Researcher: A phenylalanine sits among valines and acidic residues on one strand of our target, an acylphosphatase from Spirochaetota. The binder is a nanobody, numbered sequentially along its chain.

The target sequence is: MISRLYNFRGYVQNVGFRSFVRNIVTQYGITGWVQNMSDGSVSALFEGEKSNIDNAIAKIVNGNGIVEVTDFVVVEEKYLQQRCFKSFFIKF

The starting nanobody is: QVQLVESGGGLAQAGGSLRLSCAASGRSISDFTMAWFRQPPGKEREFVAAGAWSFDSTYYADSVKGRFTISRDNAKNTVYLQMNSLKPEDTAVYYCAAIDKRRFSPRGNAKYWGQGTQVTVSS

Co-folded model of the target and the binder:
């Protein structure tokens, strides 16, 4: 099990992106959080199995016709023995 | 200071297979997220597949998932795209791209691009 911190850029604020992310990642058993950043980007921490995280990312970058990720960066990755978060939540 | 040269394109029948190669020089492909994009006739360039192997991750466009496989050979400094179950809508110029190591840009914001190789799939 891993923890990854992502930073997403594009049309990702004020377009329902955080809710879009939450709805996708919970289908893949991912816990953690998603948060708007002051520079217009969105940061998210994903805990889960690597393959589930990769599948969720593919869905997120595919978008929904309104949300558009132009790029993302993997800021940090670490191995976990167990989850630090009980659910996936929007962090304000 | 990085050159990318694609090869392996050509004519294929629907249901057939092709394997594209992207030979890199100047720097190691391990320094990058390597990706394939394609430009169908009269359309904008679109994402196909990416290898972020520093995190042991690969990404595929929905339209190619399960049919195409991205891989690499670090010793040959070469990236491959194995294309199976080809369809006429796969007809495009295919481009290899090098993106910053920890980044993925599905809209084609890559640091280096190849010149492209034509793939044509007939019915």

Modeller: Every structure and every effect on binding here is a model's prediction, not a measurement. The starting design has no reliable docking position. Each variant is compared with the baseline, the best design so far.

Researcher: Binder Y59, in CDR2, has no defined contacts yet. Would Y59D leave binding unaffected?

Modeller: No, predicted binding drops. The variant has no reliable position either, so contacts cannot explain why. The baseline stays.

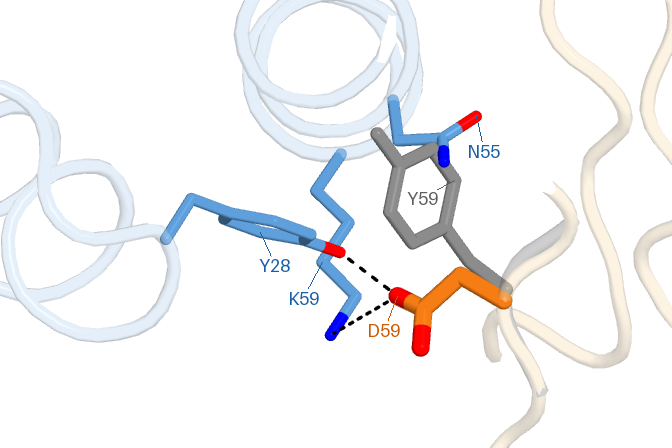
Y59D near target Y28, N55 and K59, with the old binder laid onto the new pose, the old side chain gray, the new one orange and target residues blue. Only one of the repeated predictions is pictured each time, with dashes for its possible hydrogen bonds; only those that persist from model to model count as bonds in the text.

Researcher: D56, in the same loop, also lacks a known partner. Is D56W a gain-of-affinity substitution?

Modeller: No, computed affinity is about the same. The large aromatic ring does not settle the docking, and D56 is retained.

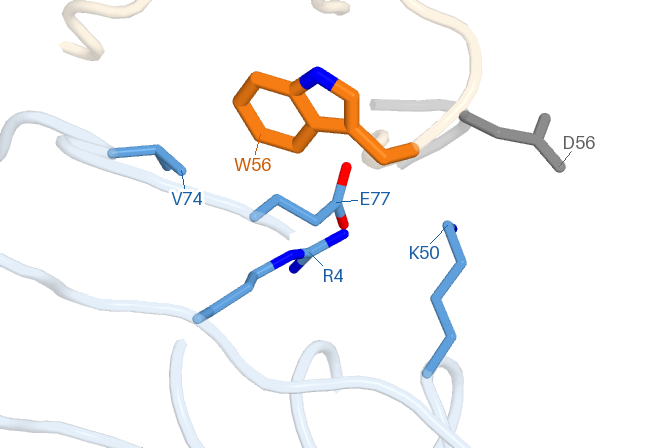
D56W with target R4, K50, V74 and E77.

Researcher: P106, in CDR3, has no established contacts. Tell me if P106R compromises binding.

Modeller: It doesn't; it greatly strengthens predicted binding and becomes the baseline. A definite pose appears, with R106 hydrogen-bonding to the backbone of target V61 and V69, lying against T70 and pairing with it backbone to backbone. Proline lacks an amide hydrogen, so replacing it may let the loop pair with the target's strand, while arginine adds hydrogen-bond donors of its own.

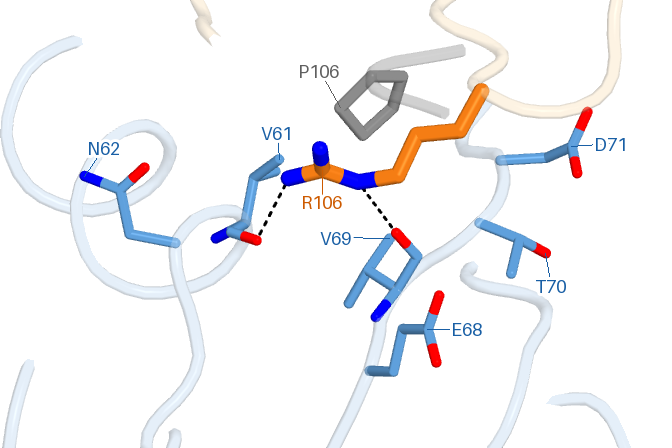
P106R with target V61, N62, E68, V69, T70 and D71.

Researcher: With R106 holding target V61, V69 and T70, is R106G harmful or helpful to the complex?

Modeller: Very harmful in the prediction, so arginine stays. The docking becomes uncertain again. Glycine has an amide hydrogen too, which suggests that removing proline is not enough: a side chain is probably needed to grip the target or restrain the loop.

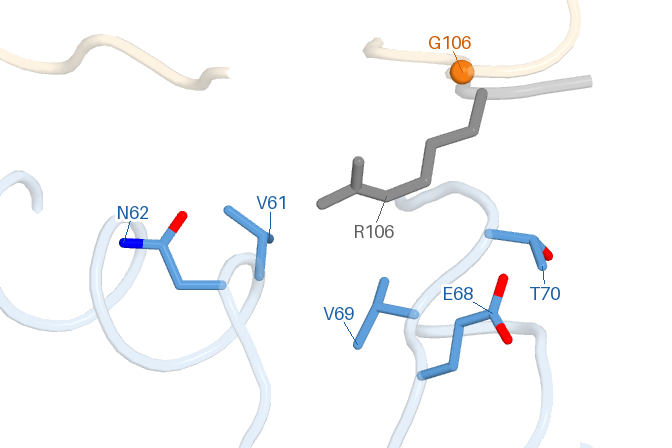
R106G with target V61, N62, E68, V69 and T70.

Researcher: Binder F55, in CDR2, rests on target R4, F72 and V74, and R106 has those same bonds. Is binding worse or better with F55N/R106N?

Modeller: Worse, as modelled, and neither is kept. N55 makes no lasting contact. N106 preserves the packing and backbone pairing with target T70 but loses the bonds to V61 and V69, while binder R107 gains a salt bridge to target E68. Either shortened side chain could be responsible.

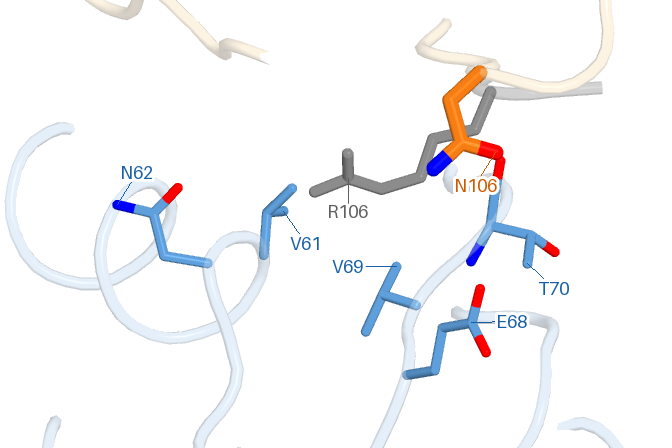
R106N, from the F55N/R106N variant, with target V61, N62, E68, V69 and T70.

Researcher: Binder Y59 now lies against target V61. Is it true that Y59H would leave binding unaffected?

Modeller: No, binding is expected to drop, so tyrosine remains. Histidine still touches V61, and the contacts show no clear cause. A smaller, more polar ring may cover the valine less well.

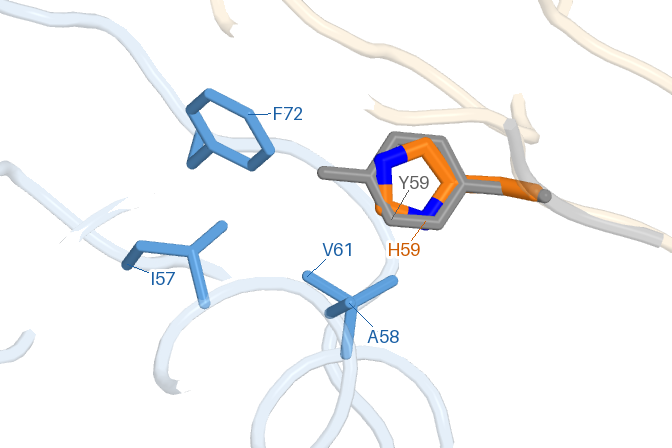
Y59H with target I57, A58, V61 and F72.

Researcher: Back at F55, on target R4, F72 and V74, does F55I gain affinity?

Modeller: No, it sharply reduces predicted affinity and is dropped. No dependable pose survives. Isoleucine is hydrophobic, but its branched shape probably cannot replace a flat ring across those residues.

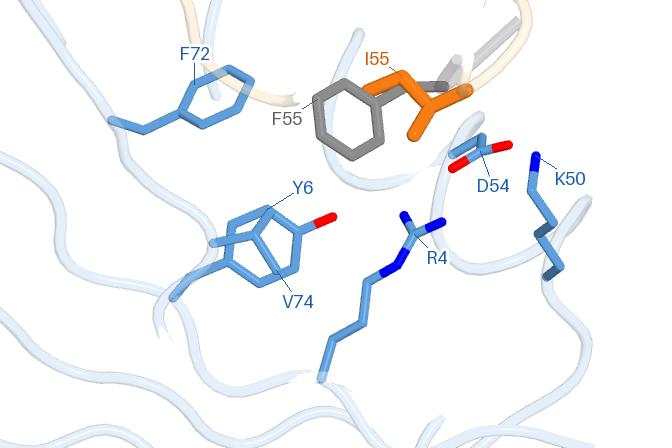
F55I laid onto the earlier design's pose, with target R4, Y6, K50, D54, F72 and V74.

Researcher: R103, in CDR3, leans on target V73. Does R103Y compromise binding?

Modeller: Yes, modelled binding is compromised, and the baseline holds. Tyrosine also leans on V73, leaving the loss unexplained by contacts. Arginine's flexibility or charge may suit this acidic strand better.

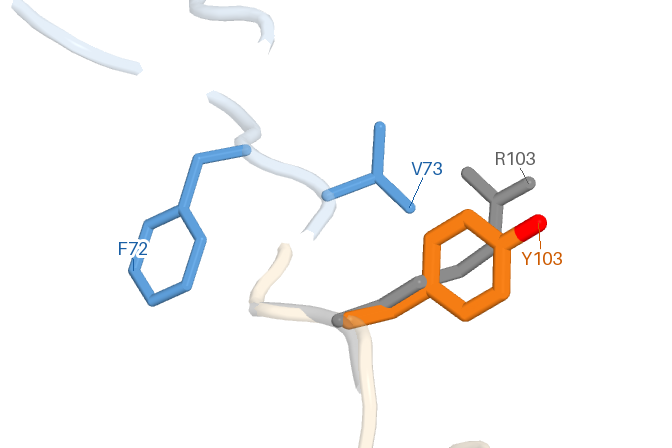
R103Y with target F72 and V73.

Researcher: S57, in CDR2, only grazes target D54. Is S57L harmful or helpful?

Modeller: Very helpful in the prediction, and it joins the baseline. L57 nestles against target A58 and F72, probably filling a nonpolar space between helix and strand that serine leaves open. Binder R106 loses its bond to target V61 but gains packing and a salt bridge with E68, and binder R107 settles against target D71. Binder D56 also escapes a close approach to the like-charged target D54.

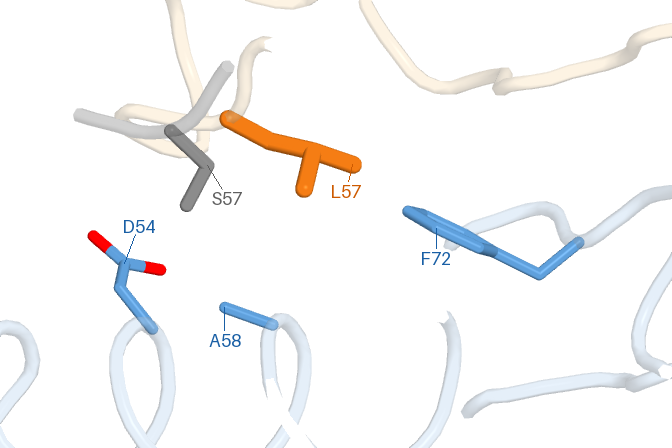
S57L with target D54, A58 and F72.

Researcher: F55 still covers target R4, F72 and V74. Is binding worse or better with F55Y?

Modeller: Much worse, by the prediction, so phenylalanine stays. Y55 keeps R4 and V74 but loses F72, and a new hydrogen bond from binder R102 to the target V74 backbone does not compensate. The added hydroxyl may push the ring out of a snug fit.

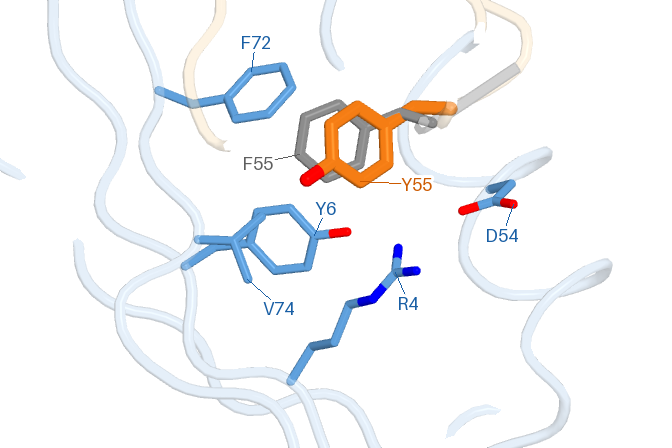
F55Y with target R4, Y6, D54, F72 and V74.

Researcher: Binder D56 just brushes target D54. Would D56N leave binding unaffected?

Modeller: Yes, essentially unaffected in the model, and it is not adopted. Asparagine removes a negative charge and hydrogen-bonds to D54. That looks attractive, but a polar bond may earn little if it merely replaces bonds to water.

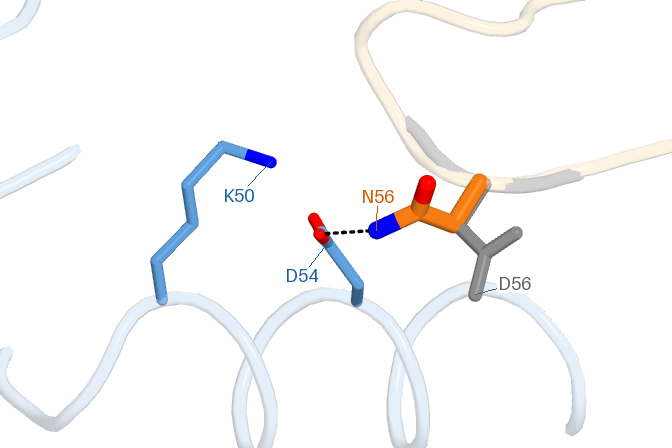
D56N with target K50 and D54.

Researcher: L57 sits against target A58 and F72. Is L57G a gain-of-affinity substitution?

Modeller: No, computed affinity falls steeply, and leucine is retained. Glycine has no stable contact. Binder R106 also lets go of target E68, and binder R107 trades packing on target T70 for a hydrogen bond. Taken with the serine result, this suggests that nonpolar bulk here helps seat both loops.

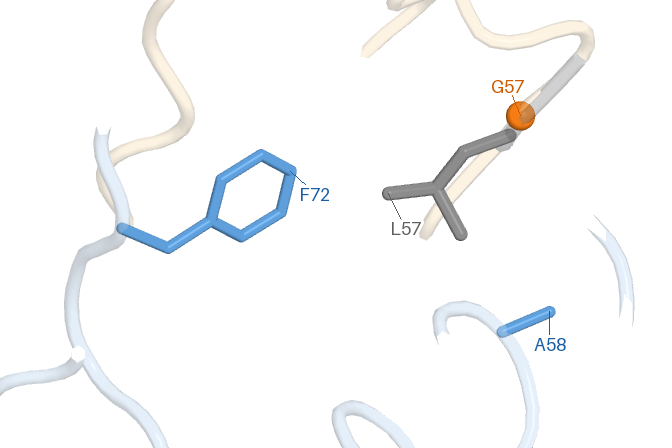
L57G with target A58 and F72.

Researcher: S105, in CDR3, makes only glancing contact with target T70 and D71. Tell me if S105A compromises binding.

Modeller: Yes, predicted binding is badly compromised, so serine stays. Alanine makes no persistent contact, and its neighbours rearrange. Binder F104 leaves target V61 and picks up T70 and D71, and binder R102 meets target V74. Binder F55 loses target F72, and R106 loses its packing on target E68. The serine hydroxyl may keep the loop aligned.

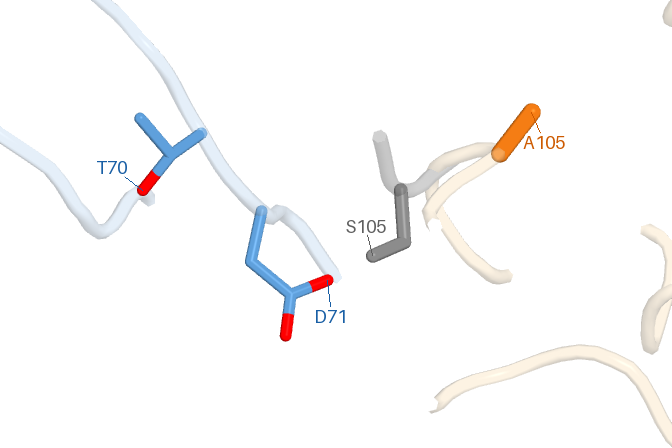
S105A with target T70 and D71.

Researcher: For that same serine beside target T70 and D71, is S105V harmful or helpful?

Modeller: Very harmful, as computed, and it is discarded. The nanobody no longer docks convincingly. Both nonpolar replacements fare poorly, which fits a need for a small polar group, and valine's branching may also crowd the strand.

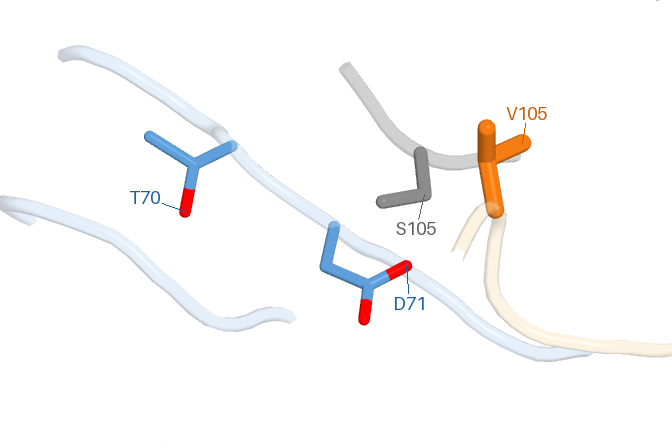
S105V with target T70 and D71.

Researcher: Is binding worse or better if F55L replaces the ring on target R4, F72 and V74?

Modeller: Predicted binding is much worse, and the baseline stands. Leucine touches F72 and V74 but misses R4. Binder S54 loses its backbone hydrogen bond with target K50, binder R107 loses packing on target D71, and binder D56 moves close to the like-charged target D54. Binder K65 does gain a hydrogen bond to target N62. Of the residues tried, only phenylalanine seems shaped to span the whole patch.

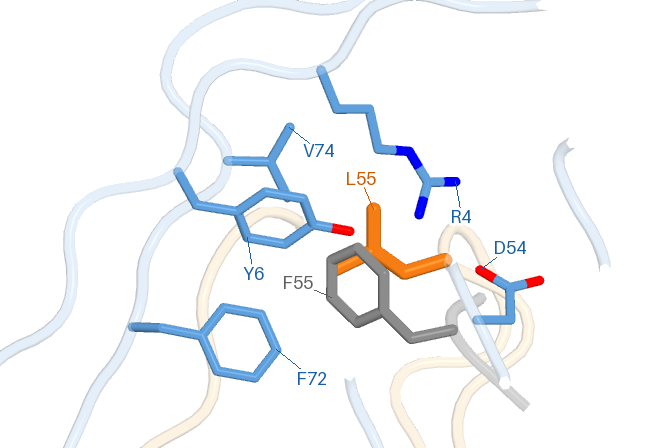
F55L with target R4, Y6, D54, F72 and V74.

Researcher: R107, in CDR3, lies on target T70 and D71 and forms a salt bridge with D71. Would R107F leave binding unaffected?

Modeller: No, modelled binding would drop a long way, so arginine remains. Phenylalanine keeps only T70, and binder R106 loses its packing on target E68. An uncharged ring cannot pair with aspartate, which is the likely cost.

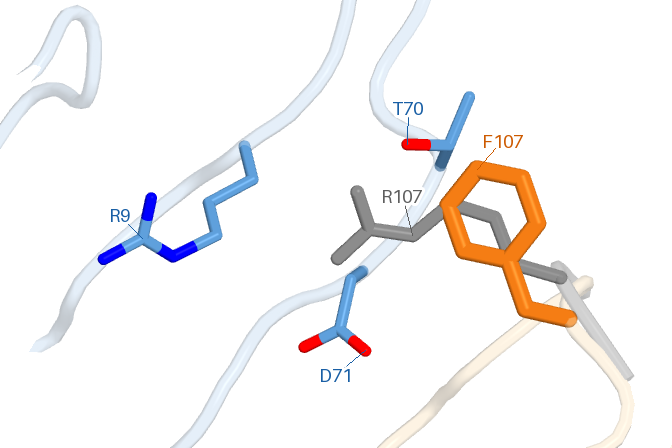
R107F with target R9, T70 and D71.

Researcher: Binder S54, in CDR2, has a backbone hydrogen bond with target K50, while G108, in CDR3, has no regular contact. Does S54R/G108A gain affinity?

Modeller: Yes, predicted affinity improves, and both enter the baseline. R54 keeps the K50 bond and adds a salt bridge to target E77, although it approaches the positive target R4. A108 makes no regular contact, and binder R106 loses its packing on target T70. The salt bridge may help, or alanine may stiffen the loop; this variant cannot separate them.

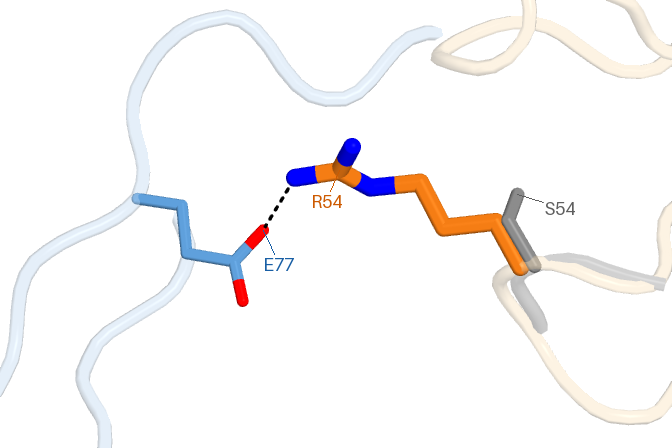
S54R, from the S54R/G108A variant, with target E77.

Researcher: In CDR3, R103 touches target V73, and F104 rests on target V61 and F72 while pairing with the F72 backbone. Does R103I/F104S compromise binding?

Modeller: Yes, severely in the prediction, and neither is carried forward. The pose becomes unreliable. Serine gives up a large hydrophobic surface, and isoleucine gives up a charge and reach, so the loss cannot be assigned to either alone.

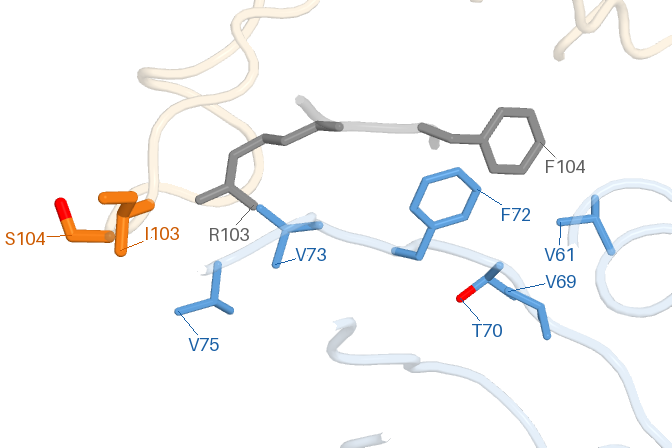
R103I/F104S laid onto the earlier design's pose, with target V61, V69, T70, F72, V73 and V75.

Researcher: Which design comes out best overall?

Modeller: The one carrying S54R/S57L/P106R/G108A, which has a confident modelled interface and far better predicted binding than the start.

Its sequence is: QVQLVESGGGLAQAGGSLRLSCAASGRSISDFTMAWFRQPPGKEREFVAAGAWRFDLTYYADSVKGRFTISRDNAKNTVYLQMNSLKPEDTAVYYCAAIDKRRFSRRANAKYWGQGTQVTVSS

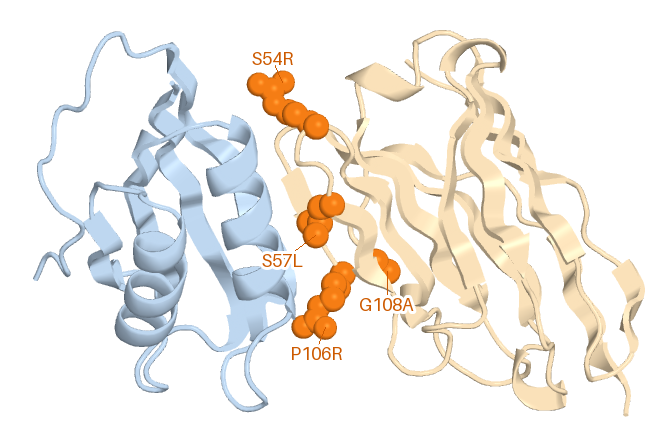
The whole final complex, with the target pale blue, the binder pale orange and side chains that differ from the start as orange spheres.

Researcher: What does this target want from a binder?

Modeller: The predictions favor a loop that pairs with its strand, here through the backbones of binder R102, F104 and R106 against target V74, F72 and T70. Beside that pairing, they favor hydrophobic cover around target F72: phenylalanine at binder 55 spanning R4, F72 and V74, leucine at 57 on A58 and F72, and tyrosine at 59 on V61. Binder F104 also covers V61 and F72, though it is never changed alone.

Along the acidic stretch, they favor arginines at binder 106 and 107 for target E68 and D71, and serine at 105, which hydrogen-bonds to D71 in the final model. Arginine is also preferred to tyrosine at 103. Binder R54 reaches target E77, but its benefit is seen only together with A108, and neither substitution at 56 makes an appreciable difference.

They argue against proline or glycine at binder 106, tiny side chains at 57, nonpolar ones at 105, histidine or aspartate at 59, an uncharged ring at 107, and even close relatives of phenylalanine at 55.